The starting design is a 125-residue nanobody set against a DUF1772 domain-containing protein from the fungal family Cunninghamellaceae, possibly just one domain of that protein.

Target: MAHPILPLLPLIASTAQTTIGIDAVVAIPVLADLSPADASRFFNRYFYRLLGPIITLGTASSMIGSYIYFRRGGNAYFGWGALLAGLHFAYVPLVMYPCQTILENKTNKDDPRSVEKAVKKWVRVHKFRLVGDIMSAVCFTLALSAKD

Starting nanobody: DVQLVESGGGLVQPGGSLRLSCAASGRSISYSVMGWFRQAPGKEREFVVAIVLGVRYDDAVSLEGRFTISRDNAKNTVYLQINSLRPEDTAVYYCASLESPLIYSDDWYYDFDYWGQGTLVTVSS

The predicted pose of the binder on its target:
């Protein structure tokens, strides 16, 4: 039989995901003040070290939330929280080009500020993603607070 | 401190449905773990289903989703909906509550604090 902590797992995962998102929108703008080489070097380490945790947390919150909603009689907030958590991954197409520009240091003589511009676009998109992650965590909080 | 009174038991034909009620008094059950157990004649009491923070727990795969627990916080009442009744479901059904704050108990479904007197469900042809 599943452990009684199961109803808490989506909230734990979505809160951790939100925390990572806050760090991203606070720390990554600093890269716009660095040389393209330094910005690219830091972003490479940051991105690849966080990729696993981000995928794990988003998948866990979305899948466990869905399981509770569809199979264990969880209220609608578990369903909405799971949907919002899964939508985290819908932002991947919106940042693919800015990510590549930063990761590969695509600075050239015709656009010497290309990495700086990519950082700013990346941050802008991630602010919207962060709101979605916060709303997911709020839904999971409401799911646990609802009386039925 | 909490008192649990089951009702809704009776004689039912195979294939029928029955809804048991468990009225709680003395404390709100909104955040308690509420569960249903049953004891067939000559058998040990067994766990049927529980509700933990709005999430349904059933350990017995053989119950095949025929048992659904729900809670009405306004009435401080827990329900057990039993569908597709079979003769082997004949038992005394007990409501129980668990007020333990311990999240890490692997055997939590054996250690409920308060128990009702039970209601008899008889399924016969």
């Amino acid at each position: 039989m599943a452990h009684p902590i199961l109803p808490l797992l989506p909230l734990i995962a979505s809160t951790a995901q939100t925390t990572i998102g806050i760090d991203a929108v606070v720390a990554i703008p600093v890269l716009a003040d660095l040389s393209p080489a330094d910005a690219s070097r830091f972003f490479n380490r940051y991105f690849y070290r966080l990729l696993g945790p981000i995928i794990t947390l988003g998948t866990a919150s979305s899948m466990i939330g869905s399981y509770i909603y569809f199979r264990r009689g969880g209220n609608a907030y578990f369903g909405w929280g799971a949907l919002l958590a899964g939508l985290h991954f819908a932002y991947v197409p919106l940042v693919m080009y800015p990510c590549q520009t930063i990761l590969e240091n695509k600075t050239n003589k015709d656009d010497p500020r290309s990495v700086e511009k990519a950082v700013k676009k990346w941050v802008r998109v991630h602010k919207f993603r962060l709101v979605g992650d916060i709303m997911s965590a709020v839904c999971f909080t409401l799911a646990l607070s609802a009386k039925d | 401190d909490v008192q649990l009174v089951e009702s809704g038991g009776g004689l039912v034909q195979p294939g029928g449905s029955l809804r048991l009620s468990c009225a709680a008094s003395g404390r709100s059950i909104s955040y308690s773990v509420m569960g249903w157990f049953r004891q067939a004649p000559g058998k040990e009491r067994e766990f049927v289903v529980a509700i933990v923070l709005g999430v349904r727990y059933d350990d017995a795969v053989s119950l095949e989703g025929r048992f659904t627990i729900s809670r009405d916080n306004a009435k401080n009442t827990v329900y057990l909906q039993i569908n597709s009744l079979r003769p082997e479901d004949t038992a005394v059904y007990y409501c129980a509550s668990l007020e333990s704050p311990l999240i890490y108990s692997d055997d939590w479904y054996y250690d409920f604090d308060y128990w009702g007197q039970g209601t008899l469900v008889t399924v016969s042809s």

Every structure and binding outcome here is a prediction, with no affinity measurement behind it. Residues are numbered sequentially along each chain, not by an antibody scheme.

The nanobody sits mainly on its CDR2 loop. Its L53 and V55 cover a hydrophobic helical patch formed by target P7, L8, I68, F78 and L144, while its R56 and D58 engage target R71 and R72. Binder Y57 lies along the target's N-terminal residues, M1 to P4, a stretch also met by framework F47 and by W108 and Y109 of CDR3. All mutations are in the nanobody, and each candidate is made from the running best and compared with it.

Q: What does S30R/Y57F, in CDR1 and CDR2, do to the starting design?

A: Computed binding goes up. Binder S30 had no stable partner, whereas the longer R30 hydrogen-bonds to the backbone of target S145. F57 gives up the tyrosine's contact with target M1 and hydrogen bond to H3, but keeps A2, H3 and P4 and adds L6 and P7, nonpolar neighbours that plausibly suit a ring without a hydroxyl. The nanobody's own R71 also meets target D148. Neither mutation can take sole credit, and both are carried forward in the new running best.

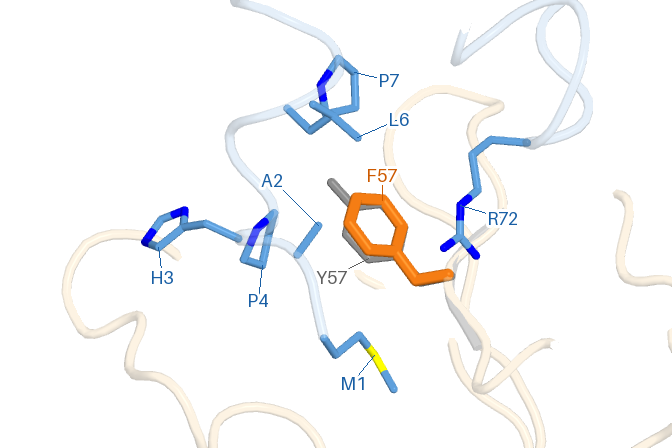
Y57F is shown with the old side chain in gray, the new one in orange, and target residues including H3, P4, L6 and P7 in blue. Dashes in these pictures mark polar contacts in a single prediction; the discussion ignores those that don't recur across predictions.

Q: How does V55I/Y104L, in CDR2 and CDR3, compare?

A: It falls far behind in the prediction, with no reliable placement on the target. In the running best, V55 nestles among target P7, I68, R72 and F78, and Y104 rests against target H3 and P4. Isoleucine may crowd the first site, or leucine may miss the flat ring's contacts at the second.

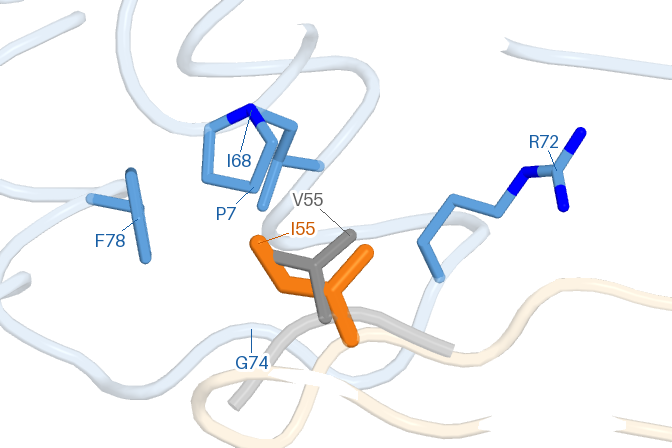
V55I is shown with target P7, I68, R72 and F78.

Q: What follows from Y104G/Y109D, both in CDR3?

A: Computed binding drops sharply, and the model cannot settle on a complex. Glycine removes the ring that covered target H3 and P4, and aspartate puts a charge where Y109 touched target M1. Both probably weaken the hold on the target's N-terminus.

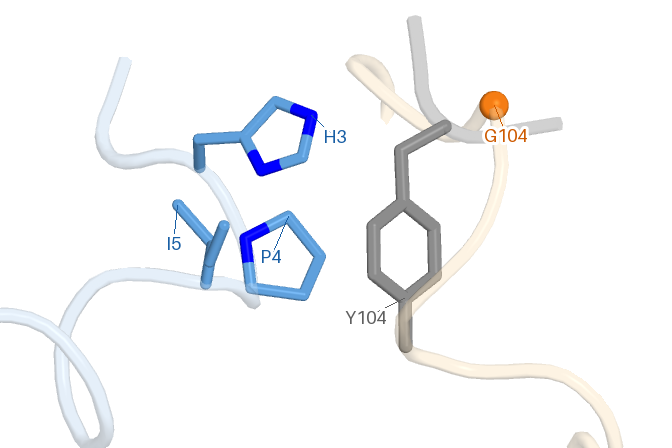
Y104G is shown with target H3, P4 and I5.

Q: And Y104L/Y109F, at the same positions?

A: The modelled interface deteriorates greatly, though the nanobody still docks. F109 keeps target M1, while L104 retains H3 but loses P4. Binder I103 gains a backbone hydrogen bond to target H3. The lost ring against proline may matter, but these modest shifts do not fully explain so large a drop.

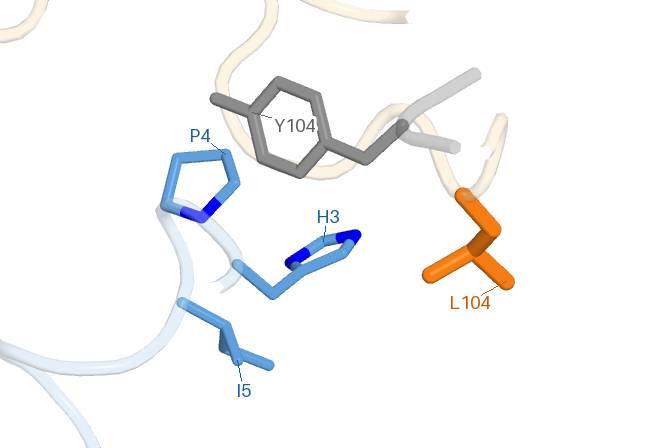
Y104L is shown with target H3, P4 and I5.

Q: What is the effect of V52T/F57Y in CDR2?

A: The pair is expected to reduce affinity greatly, and no dependable pose emerges. Each mutation introduces a hydroxyl, one where V52 touched target P4 and the other where F57 ran from target A2 to P7. Burying these without partners could be costly, although the starting design docked with Y57.

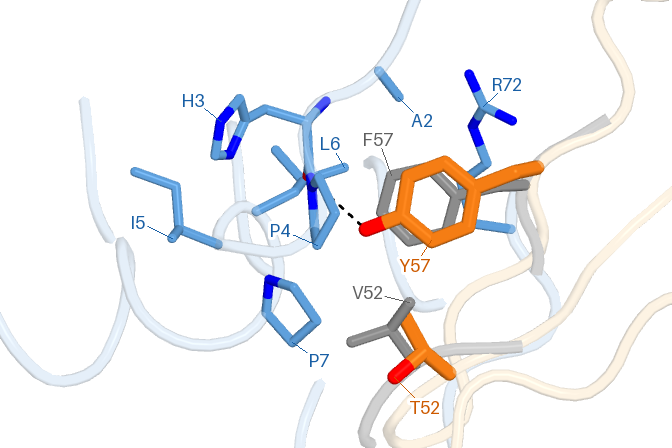
F57Y and V52T are shown with target residues including H3, P4, L6 and P7.

Q: How does R56K/Y109L, in CDR2 and CDR3, fare?

A: It is less likely to bind, by the model. K56 keeps backbone hydrogen bonding with target R72, but lacks the arginine's packing against that residue and its bond to the backbone of target R71. L109 no longer holds target M1, and binder R71 leaves target D148. Keeping the positive charge does not preserve the contacts at 56, perhaps because they need arginine's broad, flat tip.

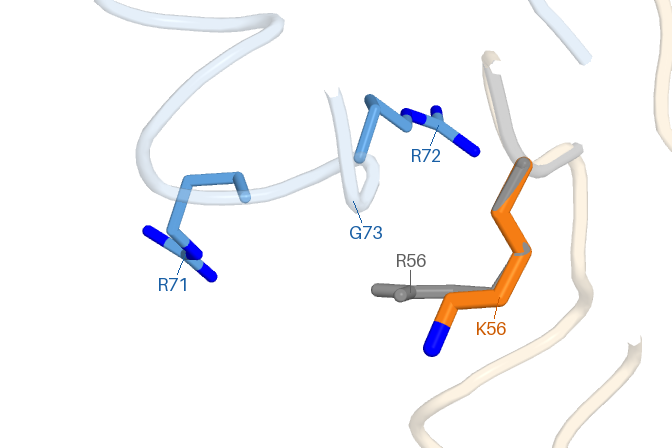
R56K is shown with target R71, R72 and G73.

Q: What about V52D/Y109R, again spanning CDR2 and CDR3?

A: Computed binding goes down steeply, leaving no trustworthy docking. V52 and Y109 lay against target P4 and M1. Neither of those side chains can pair with a charge, so the new residues would probably shed water for little return.

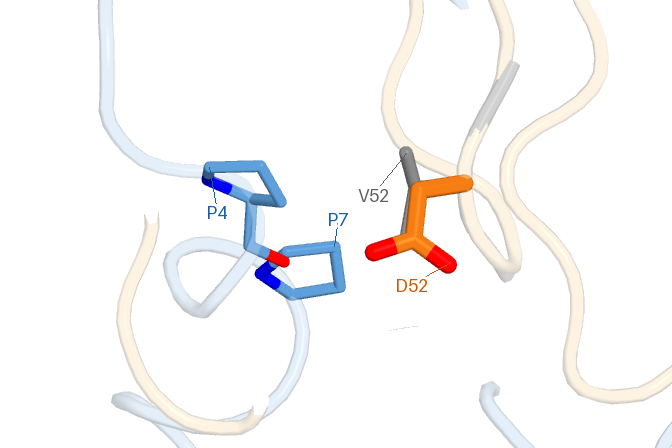
V52D is shown with target P4 and P7, the candidate laid onto the running best's pose.

Q: Where does V52T/R56N, within CDR2, land?

A: It comes out far behind in the prediction, without a convincing complex. Threonine makes the contact with target P4 more polar, and asparagine is probably too short to reproduce R56's reach to the backbone of target R71. V52T has now appeared with different partners in poor candidates, which casts suspicion on it without isolating it.

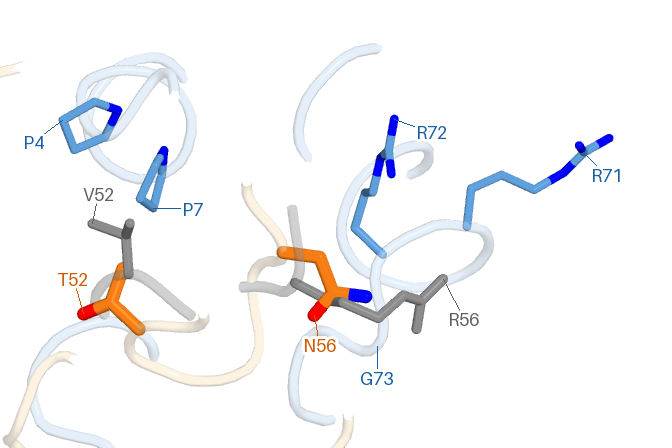
R56N and V52T are shown with target P4, P7, R71 and R72.

Q: What happens with F57Y/W108Y, in CDR2 and CDR3?

A: The modelled interface deteriorates severely, and its geometry becomes uncertain. W108 covered target M1 and P4 and hydrogen-bonded to the backbone of A2, a combination the smaller tyrosine may be unable to match. The hydroxyl also returns at 57, beside target L6 and P7, so both mutations bear on the same stretch.

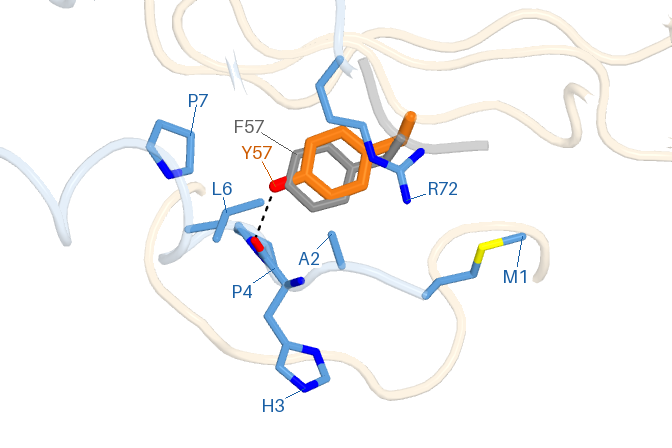
F57Y is shown with target residues including A2, H3, P4, L6 and P7.

Q: How do the adjacent CDR2 mutations R56Y/F57E perform?

A: They are expected to reduce affinity by a wide margin, and the model finds no firm placement. Tyrosine is unlikely to mimic R56 against target R71 and R72. Glutamate replaces the ring that lay on target P4, L6 and P7, a surface poorly suited to a carboxylate.

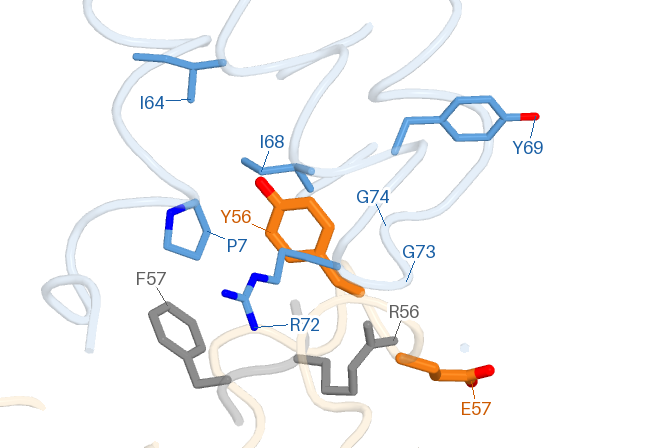
R56Y and F57E are shown with target residues including P7, I68 and R72, the candidate laid onto the running best's pose.

Q: What does R30V/W108Y, in CDR1 and CDR3, bring?

A: The candidate is much less likely to bind, by the model, and has no credible pose. Valine's side chain cannot make R30's hydrogen bond to target S145, and the tryptophan over target M1, A2 and P4 is gone again. The recurrence of W108Y suggests that the larger ring matters, though it is never changed alone.

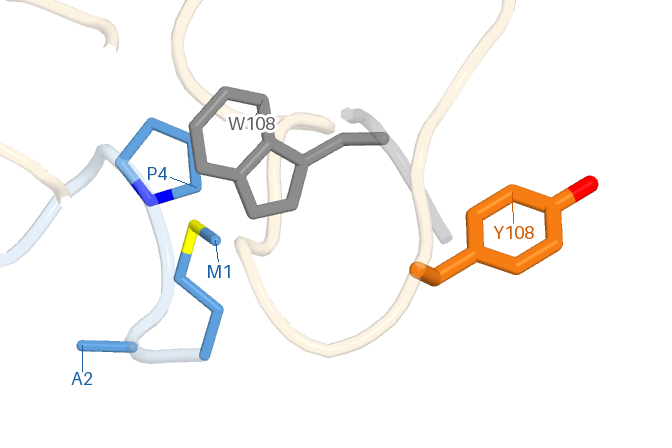
W108Y is shown with target M1, A2 and P4, the candidate laid onto the running best's pose.

Q: What is the outcome of R30S/L53F, in CDR1 and CDR2?

A: Computed binding stays about level, and the running best is kept. S30 loses the bond to target S145, F53 covers the same target P7, L8 and L144 as leucine did, and binder V33 gains contact with target P4. That patch appears to have room for a ring. Either R30 contributes little or the other changes offset its loss.

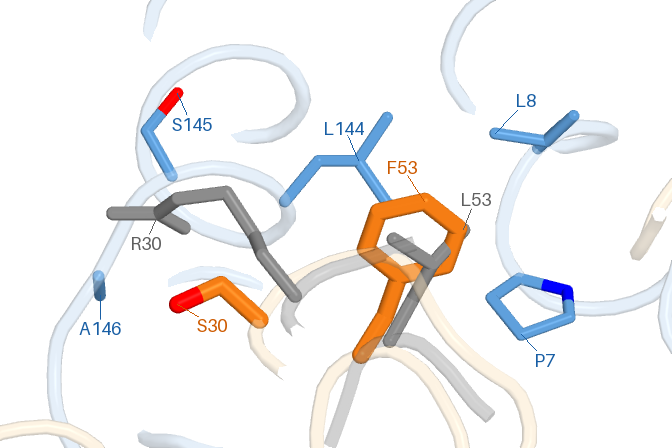
L53F and R30S are shown with target P7, L8, L144, S145 and A146.

Q: How does F57W/Y104H, in CDR2 and CDR3, turn out?

A: Computed binding falls a long way, with no well-defined complex. Tryptophan may be too bulky for F57's place along target A2 to P7, while histidine offers target H3 and P4 a smaller, more polar ring than Y104. Aromatic character alone does not seem to be enough.

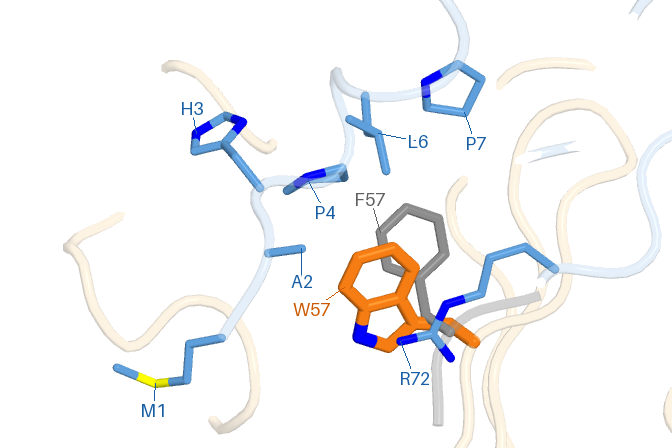
F57W is shown with target residues including H3, P4, L6 and P7.

Q: What comes of D58E/D59N in CDR2?

A: The modelled interface deteriorates. D58 made a salt bridge and a backbone hydrogen bond with target R72, but E58 only grazes R72 and M1. Position 59 brushes target M1 both before and after. Binder R56 also loses its bond to target R71, and F57 slips off target P7. Glutamate keeps the charge, so its extra length may be what unsettles the loop.

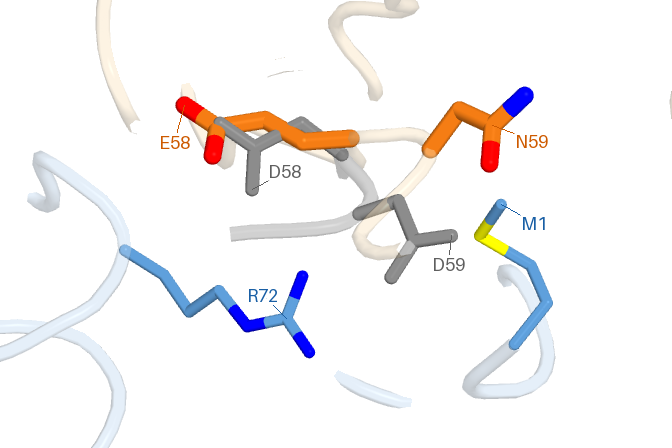
D58E and D59N are shown with target M1 and R72.

Q: How does R30Y/R56D, in CDR1 and CDR2, measure up?

A: It ends far behind in the prediction and cannot be docked with any certainty. The arginines that bonded to the backbones of target S145 and R71 are both gone. Aspartate might seem a natural partner for target R72, but its side chain cannot donate a hydrogen bond to a backbone carbonyl, which may matter more here than charge.

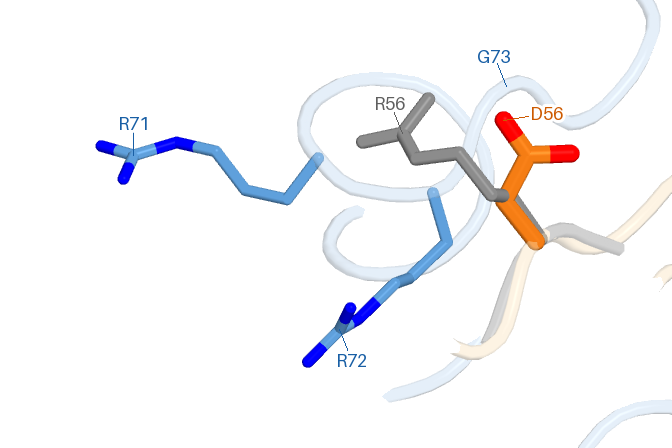
R56D is shown with target R71, R72 and G73.

Q: What results from D58G/Y104W, in CDR2 and CDR3?

A: The pair is expected to reduce affinity, and the nanobody adopts a different pose. G58 makes a backbone hydrogen bond to target N44 in place of the links to R72, while W104 lies against target G52 and P53 instead of H3 and P4. Losing the salt bridge or enlarging the ring may destabilize the original arrangement.

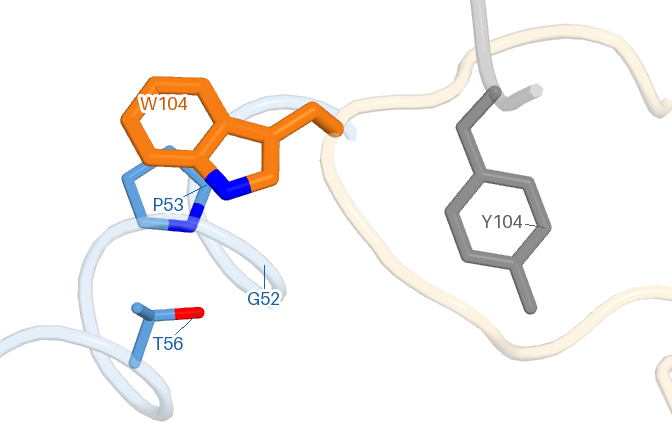
Y104W is shown with target G52, P53 and T56, the running best laid onto the candidate's pose.

Q: What does V52H/Y104F, in CDR2 and CDR3, do?

A: It comes out ahead in the prediction and becomes the running best, with both mutations carried forward. H52 keeps valine's contact with target P4 and adds a hydrogen bond to its backbone. F104 only skims target H3, yet binder V33 now reaches target P4, W108 adds contact with H3, and I103 bonds to H3 through its backbone. Histidine may suit 52 because, unlike threonine or aspartate, it offers both a ring and a donor with enough reach. Its share of the gain cannot be separated from that of F104.

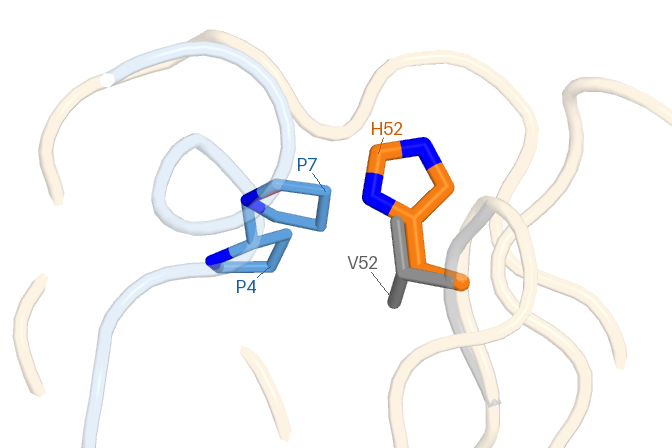
V52H is shown with target P4 and P7.

Q: What is the effect of V55E/L102Y, in CDR2 and CDR3?

A: Computed binding goes down heavily, and no secure pose remains. Glutamate takes V55's place among target P7, I68 and F78, where burying a charge is probably costly even with target R72 nearby. L102 had only a glancing contact with target H3, so the contacts say little about the tyrosine.

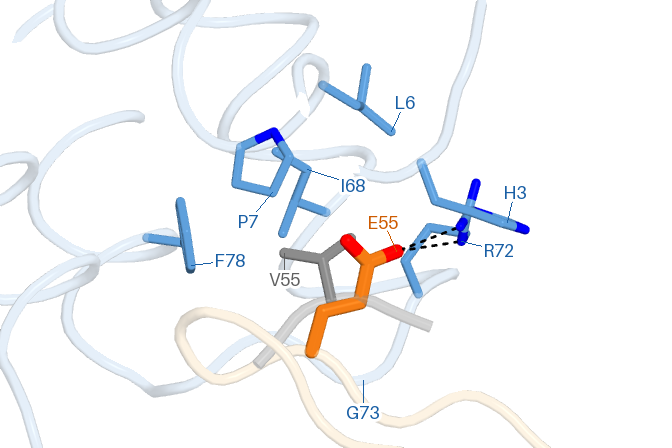
V55E is shown with target residues including P7, I68, R72 and F78.

The best design overall carries S30R/V52H/Y57F/Y104F. Its modelled interface is confident, and its predicted binding is far better than that of the start.

Final nanobody: DVQLVESGGGLVQPGGSLRLSCAASGRSIRYSVMGWFRQAPGKEREFVVAIHLGVRFDDAVSLEGRFTISRDNAKNTVYLQINSLRPEDTAVYYCASLESPLIFSDDWYYDFDYWGQGTLVTVSS

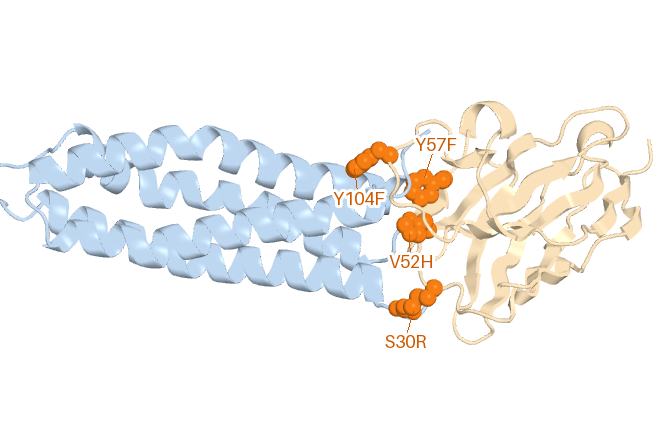
The whole final complex is shown with the target in pale blue, the binder in pale orange, and the side chains that differ from the start as orange spheres.

The predictions favor a binder whose CDR2 carries the interface, though the paired mutations make each preference an inference. Against the target's helical patch, they favor a compact valine at 55 and a larger hydrophobe, leucine or phenylalanine, at 53. At target R71 and R72, they favor arginine at 56 for backbone hydrogen bonding and the short aspartate at 58 for a salt bridge.

Along the target's N-terminus, the preference is for rings: histidine at 52 to cover and hydrogen-bond to P4, phenylalanine at 57, tryptophan at 108, and tyrosine at 109 beside M1. Position 104 appears to suit phenylalanine or tyrosine, although its final contact is marginal. At the target's C-terminal end, binder R30 bonds to the backbone of S145 and A146 but may be replaceable, and framework R71 and N73 hold target D148.

The predictions argue against charged side chains facing the nonpolar surfaces at 52, 55, 57 and 109, extra bulk at 55 or 57, and a smaller ring at 108. They also argue against assuming that a similar residue will serve, since candidates with lysine at 56 or glutamate at 58 keep the charge yet lose contacts.